Minibinder variants against Globisporangium elicitin

Target, elicitin from Globisporangium: MKFQAVLVAAAAVFGLASAYDEVTECPATEFTKLAPLATNPNLPVCQDASGWQMLPPTGYPTDAQLTIMCATTECFNLIDAVNATNPSDCMLVFGDVKLNVKKLVDTFAPSCFA

Starting binder: SARAQAFRIIRQFLEAAKKTGNKNYIIMAIIIMAIQEPSEGEIEEFKKMLPPEYIPEYEETLKEYQEKRAAERANQ

This is the structural model for those sequences.
Amino acid sequence: MKFQAVLVAAAAVFGLASAYDEVTECPATEFTKLAPLATNPNLPVCQDASGWQMLPPTGYPTDAQLTIMCATTECFNLIDAVNATNPSDCMLVFGDVKLNVKKLVDTFAPSCFA
Amino acid sequence: SARAQAFRIIRQFLEAAKKTGNKNYIIMAIIIMAIQEPSEGEIEEFKKMLPPEYIPEYEETLKEYQEKRAAERANQ
């Protein structure tokens, strides 16, 4: 009974939401997973080429930034490194910026080749 | 360079912490700095950038990363 009530609430959230959780703020530990990216050599190269910044987060790439990123090997390498941190399905918050990092990494390559 | 970029990121997190009051951004700056394997000069410079109450947490985090790296090298 008690566990079924919890499961129903969880199922209702997933059954009505997109493929990604765009409501729940990530715990601080999800943020700190990204700290090693600060020394990843692909991070500054992708940022300089595209204008898109992963760390600190600036949100999802714009269409113009994505166009450049799709042509930039270091951006693919950076996205792979972000994916390797095993991001959870939640909203990372940095000031007024919000993004789901799992959504970002899952949708990057499809948006380049769609 | 990647090291110069890491220091710019550290400053951005510390500035965002001042603007928002979000302490987790200070923790991010501390972790990123500890990962850098900082020199004595870099350690002293970074301590000047922190709110003074976070200096003990930085020193503990730095020690933890130094011990983690030493254990990893011993296992290679």

All structures and binding effects here are computed rather than measured, and may be mistaken.

Mutant 1. I32R changes the starting binder, the first incumbent, at Ile32 in helix 2, which rests against target Ala35 and Ala38. For this variant, binding probably deteriorates sharply. No reliable bound arrangement emerges. A long, charged arginine is likely a poor partner for two alanines, whose methyl groups offer nothing to replace the water it would shed.

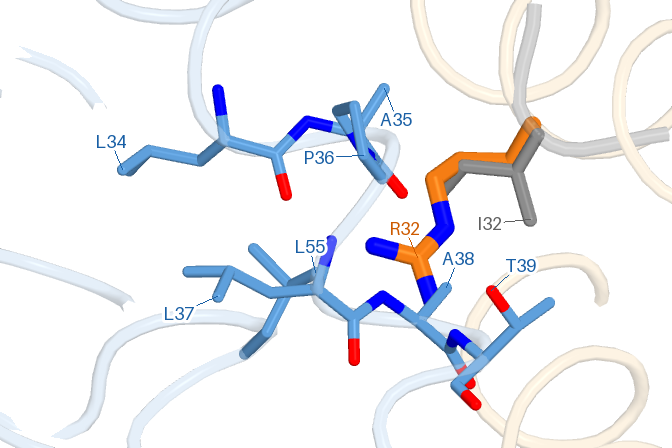
I32R is laid onto the incumbent's pose, with the old side chain gray, the new one orange, and target residues including Ala35 and Ala38 blue. Here and below, any dashes link polar atoms that lie close in one sampled model; the text follows the consensus of the predictions, so the two can differ.

Mutant 2. I32L puts an isomer in place of the same binder isoleucine, facing target Ala35 and Ala38. The result is likely a much poorer binder than the incumbent. The complex cannot be modelled with confidence. Since leucine is about as large and as hydrophobic, the position seems to depend on shape, perhaps on isoleucine's branch next to the backbone.

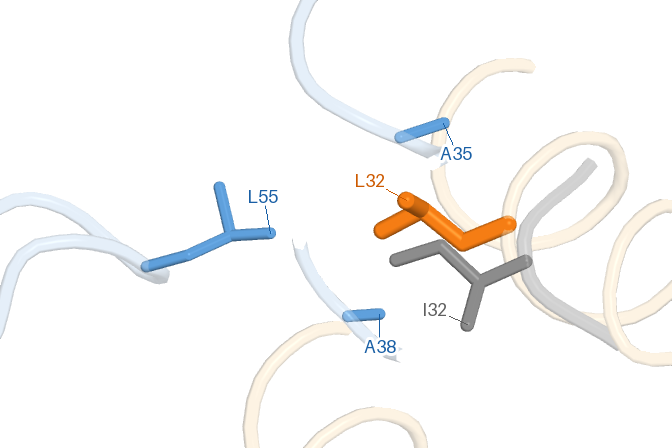
I32L is overlaid on the incumbent's pose beside target Ala35, Ala38 and Leu55.

Mutant 3. I9M alters binder Ile9 in helix 1, which contacts target Ala38, Leu55 and Pro56. Relative to the incumbent, the change is predicted to weaken the association. Methionine keeps those partners and reaches target Leu43, but binder Gln5 loses Leu43 and binder Phe13 loses Leu55. The longer side chain may gain its reach at its neighbours' expense.

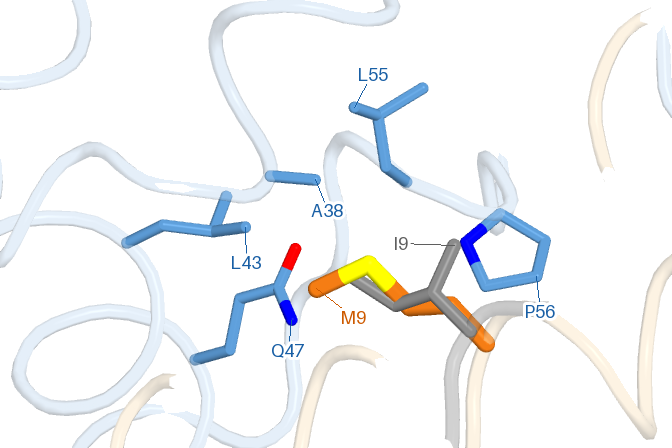
I9M is shown among target Ala38, Leu43, Leu55 and Pro56.

Mutant 4. I31N replaces binder Ile31, which lies in helix 2 against target Thr32 and Ala35. With I31N, computed binding comes out far weaker than for the incumbent. The mutant has no dependable placement on the target. Asparagine presumably removes nonpolar surface from this face, and its low helix propensity may add to the cost.

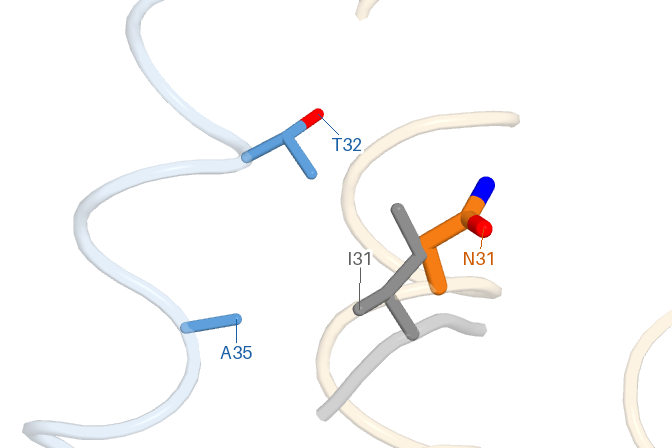
I31N appears next to target Thr32 and Ala35.

Mutant 5. Y25L changes binder Tyr25 in helix 2, which meets target Phe31 and Phe94 and hydrogen-bonds to the backbone of target Val93 and Gly95. Against the incumbent, the variant loses heavily on predicted affinity. Its binding geometry is uncertain. Leucine has neither an aromatic ring nor a hydroxyl, and either loss could matter.

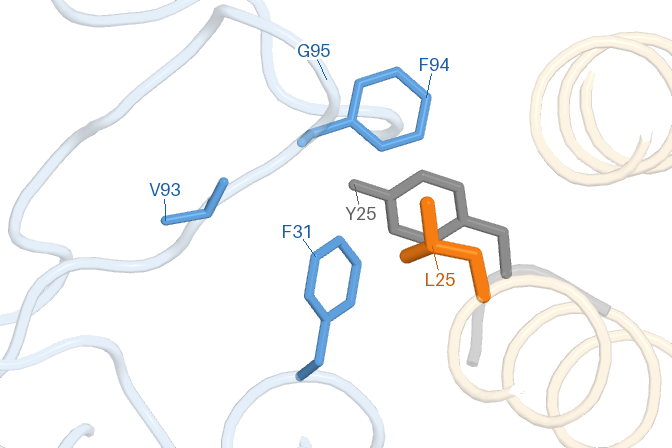
Y25L is placed on the incumbent's pose near target Phe31, Val93, Phe94 and Gly95.

Mutant 6. Q36Y alters binder Gln36, a helix 2 residue that only grazes target Thr39. Prediction for Q36Y versus the incumbent: far worse. Tyrosine also just brushes Thr39, and the differences appear in helix 1. Binder Arg8 gains a salt bridge to target Asp48, binder Ile9 trades target Ala38 and Pro56 for Leu43 and Pro44, and binder Gln5 loses Leu43. Unseating Ile9 may cost more than the salt bridge returns.

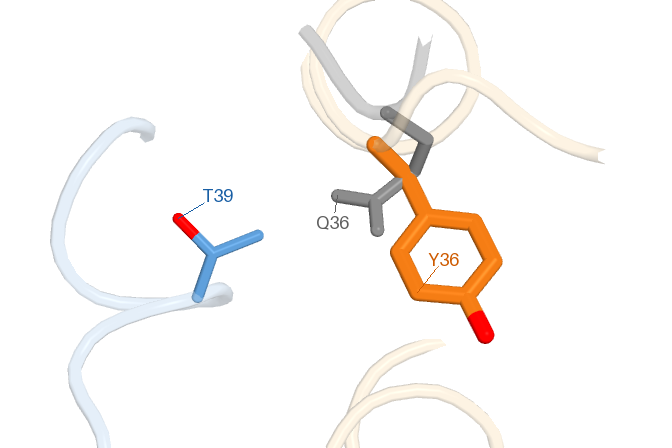
Q36Y is shown with target Thr39.

Mutant 7. I9F puts an aromatic ring where binder Ile9 meets target Ala38, Leu55 and Pro56. For the I9F variant, binding probably falls off steeply. No trustworthy complex results. A rigid ring may be harder to accommodate in this space than flexible methionine, which would explain the larger penalty.

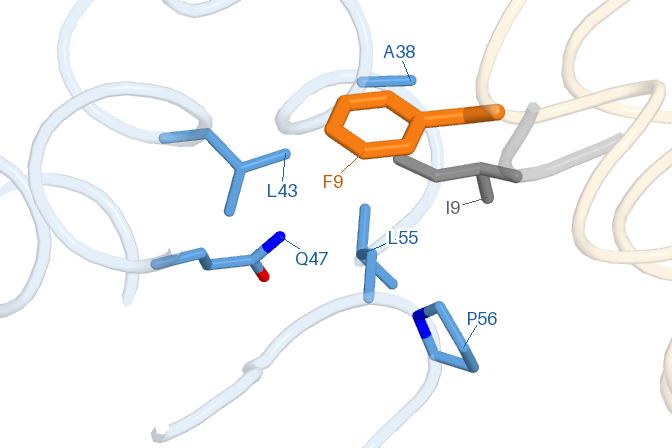
I9F is drawn with target Ala38, Leu43, Leu55 and Pro56.

Mutant 8. I9E brings a carboxylate to the same binder site, opposite target Ala38, Leu55 and Pro56. This is likely a far poorer binder than the incumbent. Its position on the target is unresolved. Burying a charge among nonpolar groups is probably costly, and together with methionine and phenylalanine the result suggests a need for a compact hydrophobic residue.

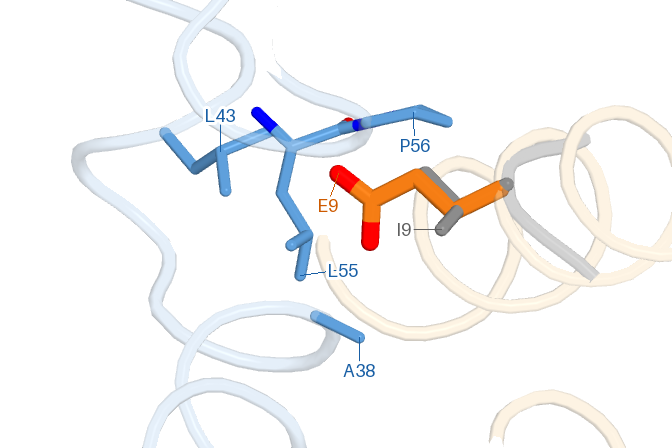
I9E is superimposed on the incumbent's pose by target Ala38, Leu43, Leu55 and Pro56.

Mutant 9. A2S adds a hydroxyl to binder Ala2, which touches target Thr39 from the beginning of helix 1. Relative to the incumbent, A2S greatly weakens the modelled association. No convincing docking remains. Serine may disturb a close methyl contact, but the contacts do not explain so large an effect from so small a change.

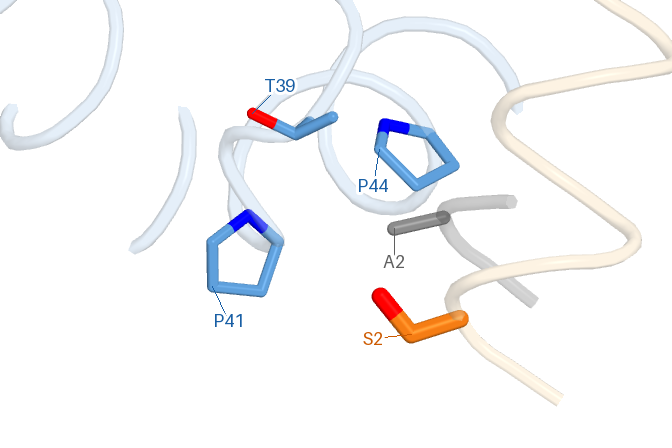
A2S is seen near target Thr39, Pro41 and Pro44.

Mutant 10. Y25Q substitutes an amide for binder Tyr25, the partner of target Phe31, Phe94 and the backbone of Val93 and Gly95. With Y25Q, predicted binding comes out much weaker than for the incumbent. The bound structure is too uncertain to interpret. Neither polar glutamine nor nonpolar leucine stands in for tyrosine, which points to the ring, perhaps together with the hydroxyl it positions.

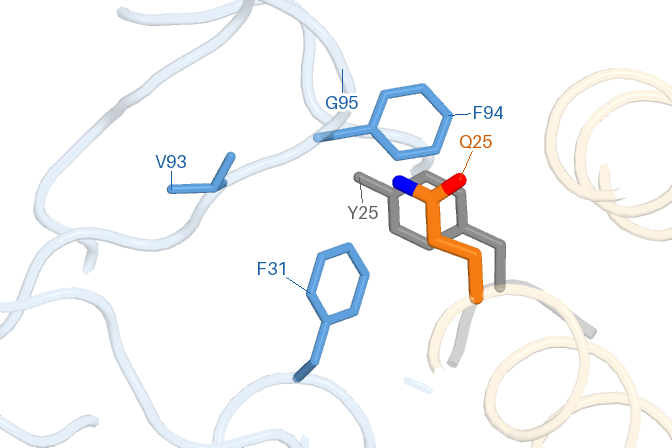
Y25Q is laid onto the incumbent's pose beside target Phe31, Val93, Phe94 and Gly95.

Mutant 11. F13K replaces binder Phe13 in helix 1, which nestles among target Phe31, Leu55, Pro56 and Phe94. Against the incumbent, the variant is expected to lose on affinity by a wide margin. It finds no well-defined binding mode. Lysine's charged tip would probably be left without a partner in this hydrophobic patch.

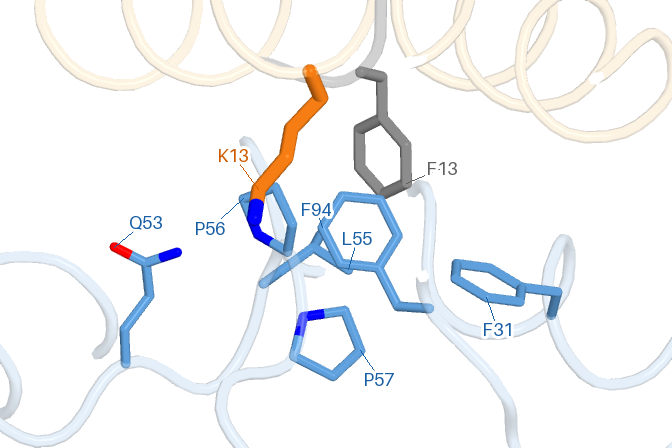
F13K is overlaid on the incumbent's pose among target Phe31, Leu55, Pro56 and Phe94.

Mutant 12. I32Y sets a phenol ring where binder Ile32 covers target Ala35 and Ala38. Computed result for I32Y against the incumbent: much worse. There is no reliable structure from which to read new contacts. The helices probably approach too closely for tyrosine, and the arginine and leucine results also fit a space closely matched to isoleucine.

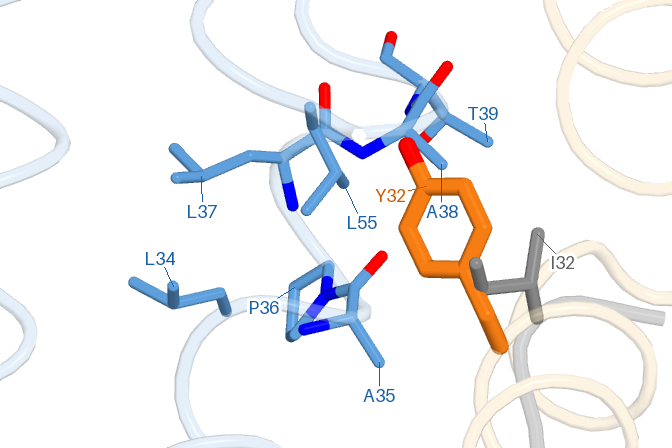
I32Y is placed on the incumbent's pose along target Leu34 to Thr39, with Leu55 nearby.

Mutant 13. Q12F changes binder Gln12 in helix 1, which leans on target Pro56. For the Q12F variant, binding probably deteriorates severely. Phenylalanine keeps Pro56 and adds target Phe94, but binder Ile9 loses target Leu55 and Pro56, and binder Phe13 also loses Leu55. The added ring seems to draw the middle of helix 1 away from that target loop.

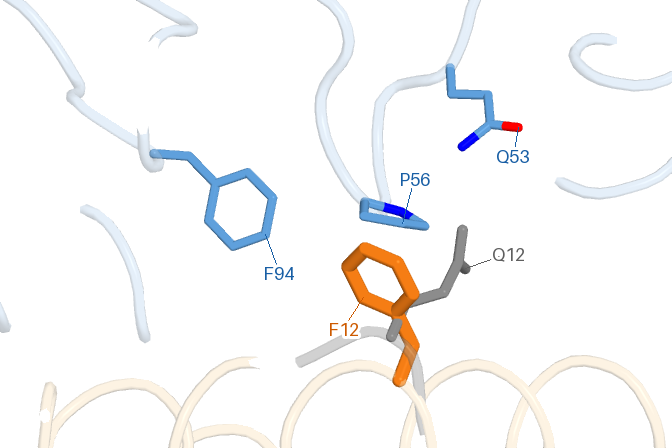
Q12F is shown beside target Gln53, Pro56 and Phe94.

Mutant 14. R11K exchanges basic side chains at binder Arg11, a helix 1 residue with no lasting target contact. The mutant is likely on par with the incumbent, which stays in place. Lysine does not engage the target either. Keeping the charge at a position outside the interface presumably disturbs little.

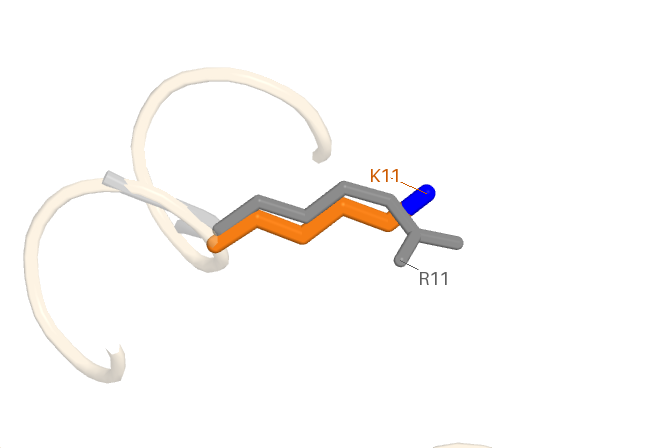
R11K is shown with no target residue close enough to draw.

Mutant 15. M28S shortens binder Met28 in helix 2, which spans target Phe31, Thr32 and Ala35. Relative to the incumbent, the change is expected to loosen the association. Serine retains only a glancing contact with Phe31. It is probably too short and polar to cover the surface that methionine buries.

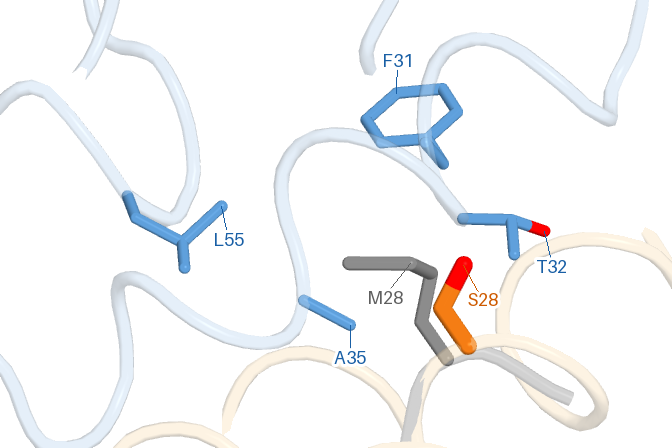
M28S appears with target Phe31, Thr32, Ala35 and Leu55.

Mutant 16. A6Q lengthens binder Ala6 in helix 1, which sits against target Ala38. With A6Q, modelled binding comes out weaker than for the incumbent. Glutamine only skims target Ala38 and Thr39, and the binder shifts. Binder Tyr25 gains a hydrogen bond to the backbone of target Phe94, while binder Gln5, Ile9 and Ala16 lose target Leu43, Pro56 and Phe94, respectively. A small residue here likely lets the helix lie close.

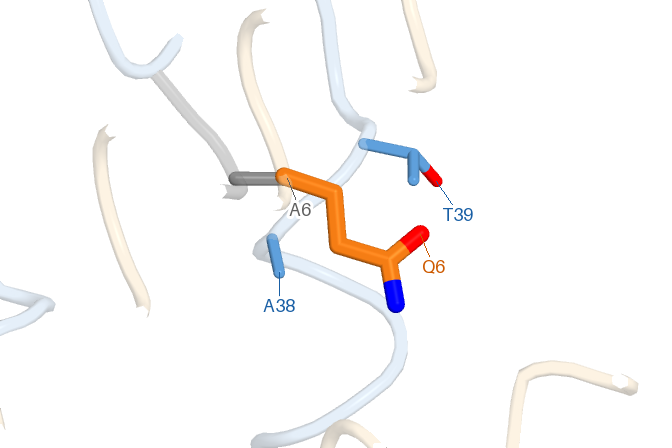
A6Q is drawn opposite target Ala38 and Thr39.

Mutant 17. F13I puts a smaller, branched side chain where binder Phe13 contacts target Phe31, Leu55, Pro56 and Phe94. Against the incumbent, the variant wins on predicted affinity, and F13I is carried forward. Isoleucine touches only Pro56, and the binder settles differently. Binder Gln5 moves from target Leu43 to Thr39, binder Ile9 from target Pro56 to Leu43, and binder Ala16 from target Phe94 to Pro56. Less bulk may allow a better overall fit, provided the residue, unlike lysine, stays nonpolar.

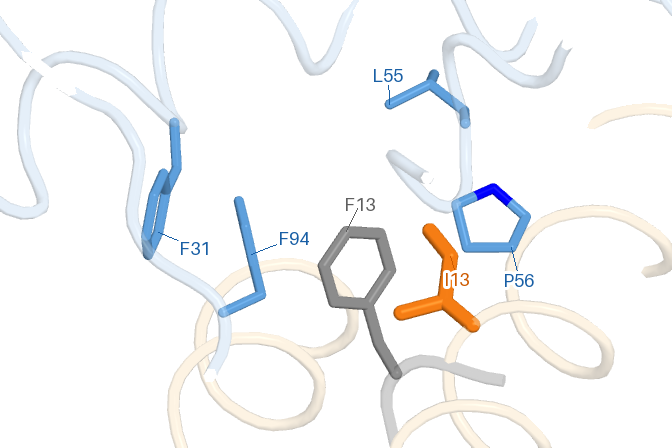
F13I is shown among target Phe31, Leu55, Pro56 and Phe94.

Mutant 18. R69F, made on the F13I incumbent, replaces binder Arg69 in helix 4, which has no persistent contact with the target. Prediction for R69F versus the incumbent: better, so the change is kept. Phenylalanine makes no stable target contact either, so the contacts do not explain the gain. An effect on the binder's own fold is one possibility.

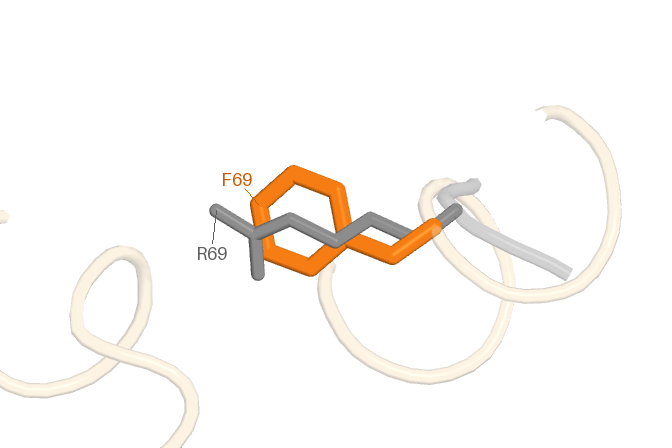
R69F is shown without target residues, as none lies near enough.

The best design overall is F13I+R69F, predicted to bind far better than the start and modelled with a confident interface. Its sequence is: SARAQAFRIIRQILEAAKKTGNKNYIIMAIIIMAIQEPSEGEIEEFKKMLPPEYIPEYEETLKEYQEKFAAERANQ

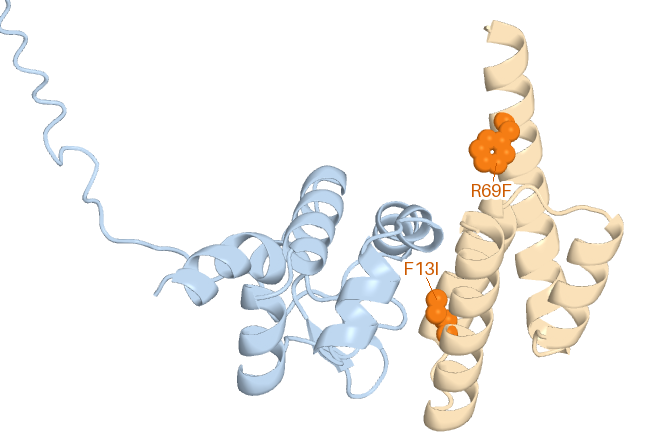
The whole final complex has the target in pale blue and the binder in pale orange, with binder Ile13 and Phe69 as orange spheres.

The predictions favor a binder that lays two helices on a largely nonpolar target surface, formed by the helical stretch from Phe31 to Thr39 and the loop residues Leu55 and Pro56, with Phe94 alongside. In binder helix 1, they favor alanine at positions 2 and 6, close against target Thr39 and Ala38. Isoleucine is preferred at position 9, on target Ala38, Leu43 and Leu55, and at position 13, on target Pro56. Glutamine fares better than phenylalanine at position 12.

In binder helix 2, the predictions favor tyrosine at 25, a long nonpolar side chain at 28, and isoleucine at 31 and 32, with even leucine disfavored at 32. These preferences come from the starting pose. In the final model, binder Tyr25 lies on target Pro56, Pro57 and Phe94, binder Met28 on target Phe31, Leu55 and Phe94, and binder Ile31 on target Phe31, while binder Ile32 stays on target Ala35 and Ala38. Hydrogen bonds run from binder Gln5 to the backbone of target Ala38 and Asn40, and from binder Asn24 to target Glu25 and the Val93 backbone, though no mutant tests either residue. Outside the interface, lysine is tolerated at binder position 11 and phenylalanine is favored at 69.

The predictions argue against charge at binder positions 9, 13 and 32, short polar side chains at 28 and 31, and extra bulk at 6, 9, 12, 32 and 36. They appear to reward the fit of the two helices as a whole over the reach of any single side chain.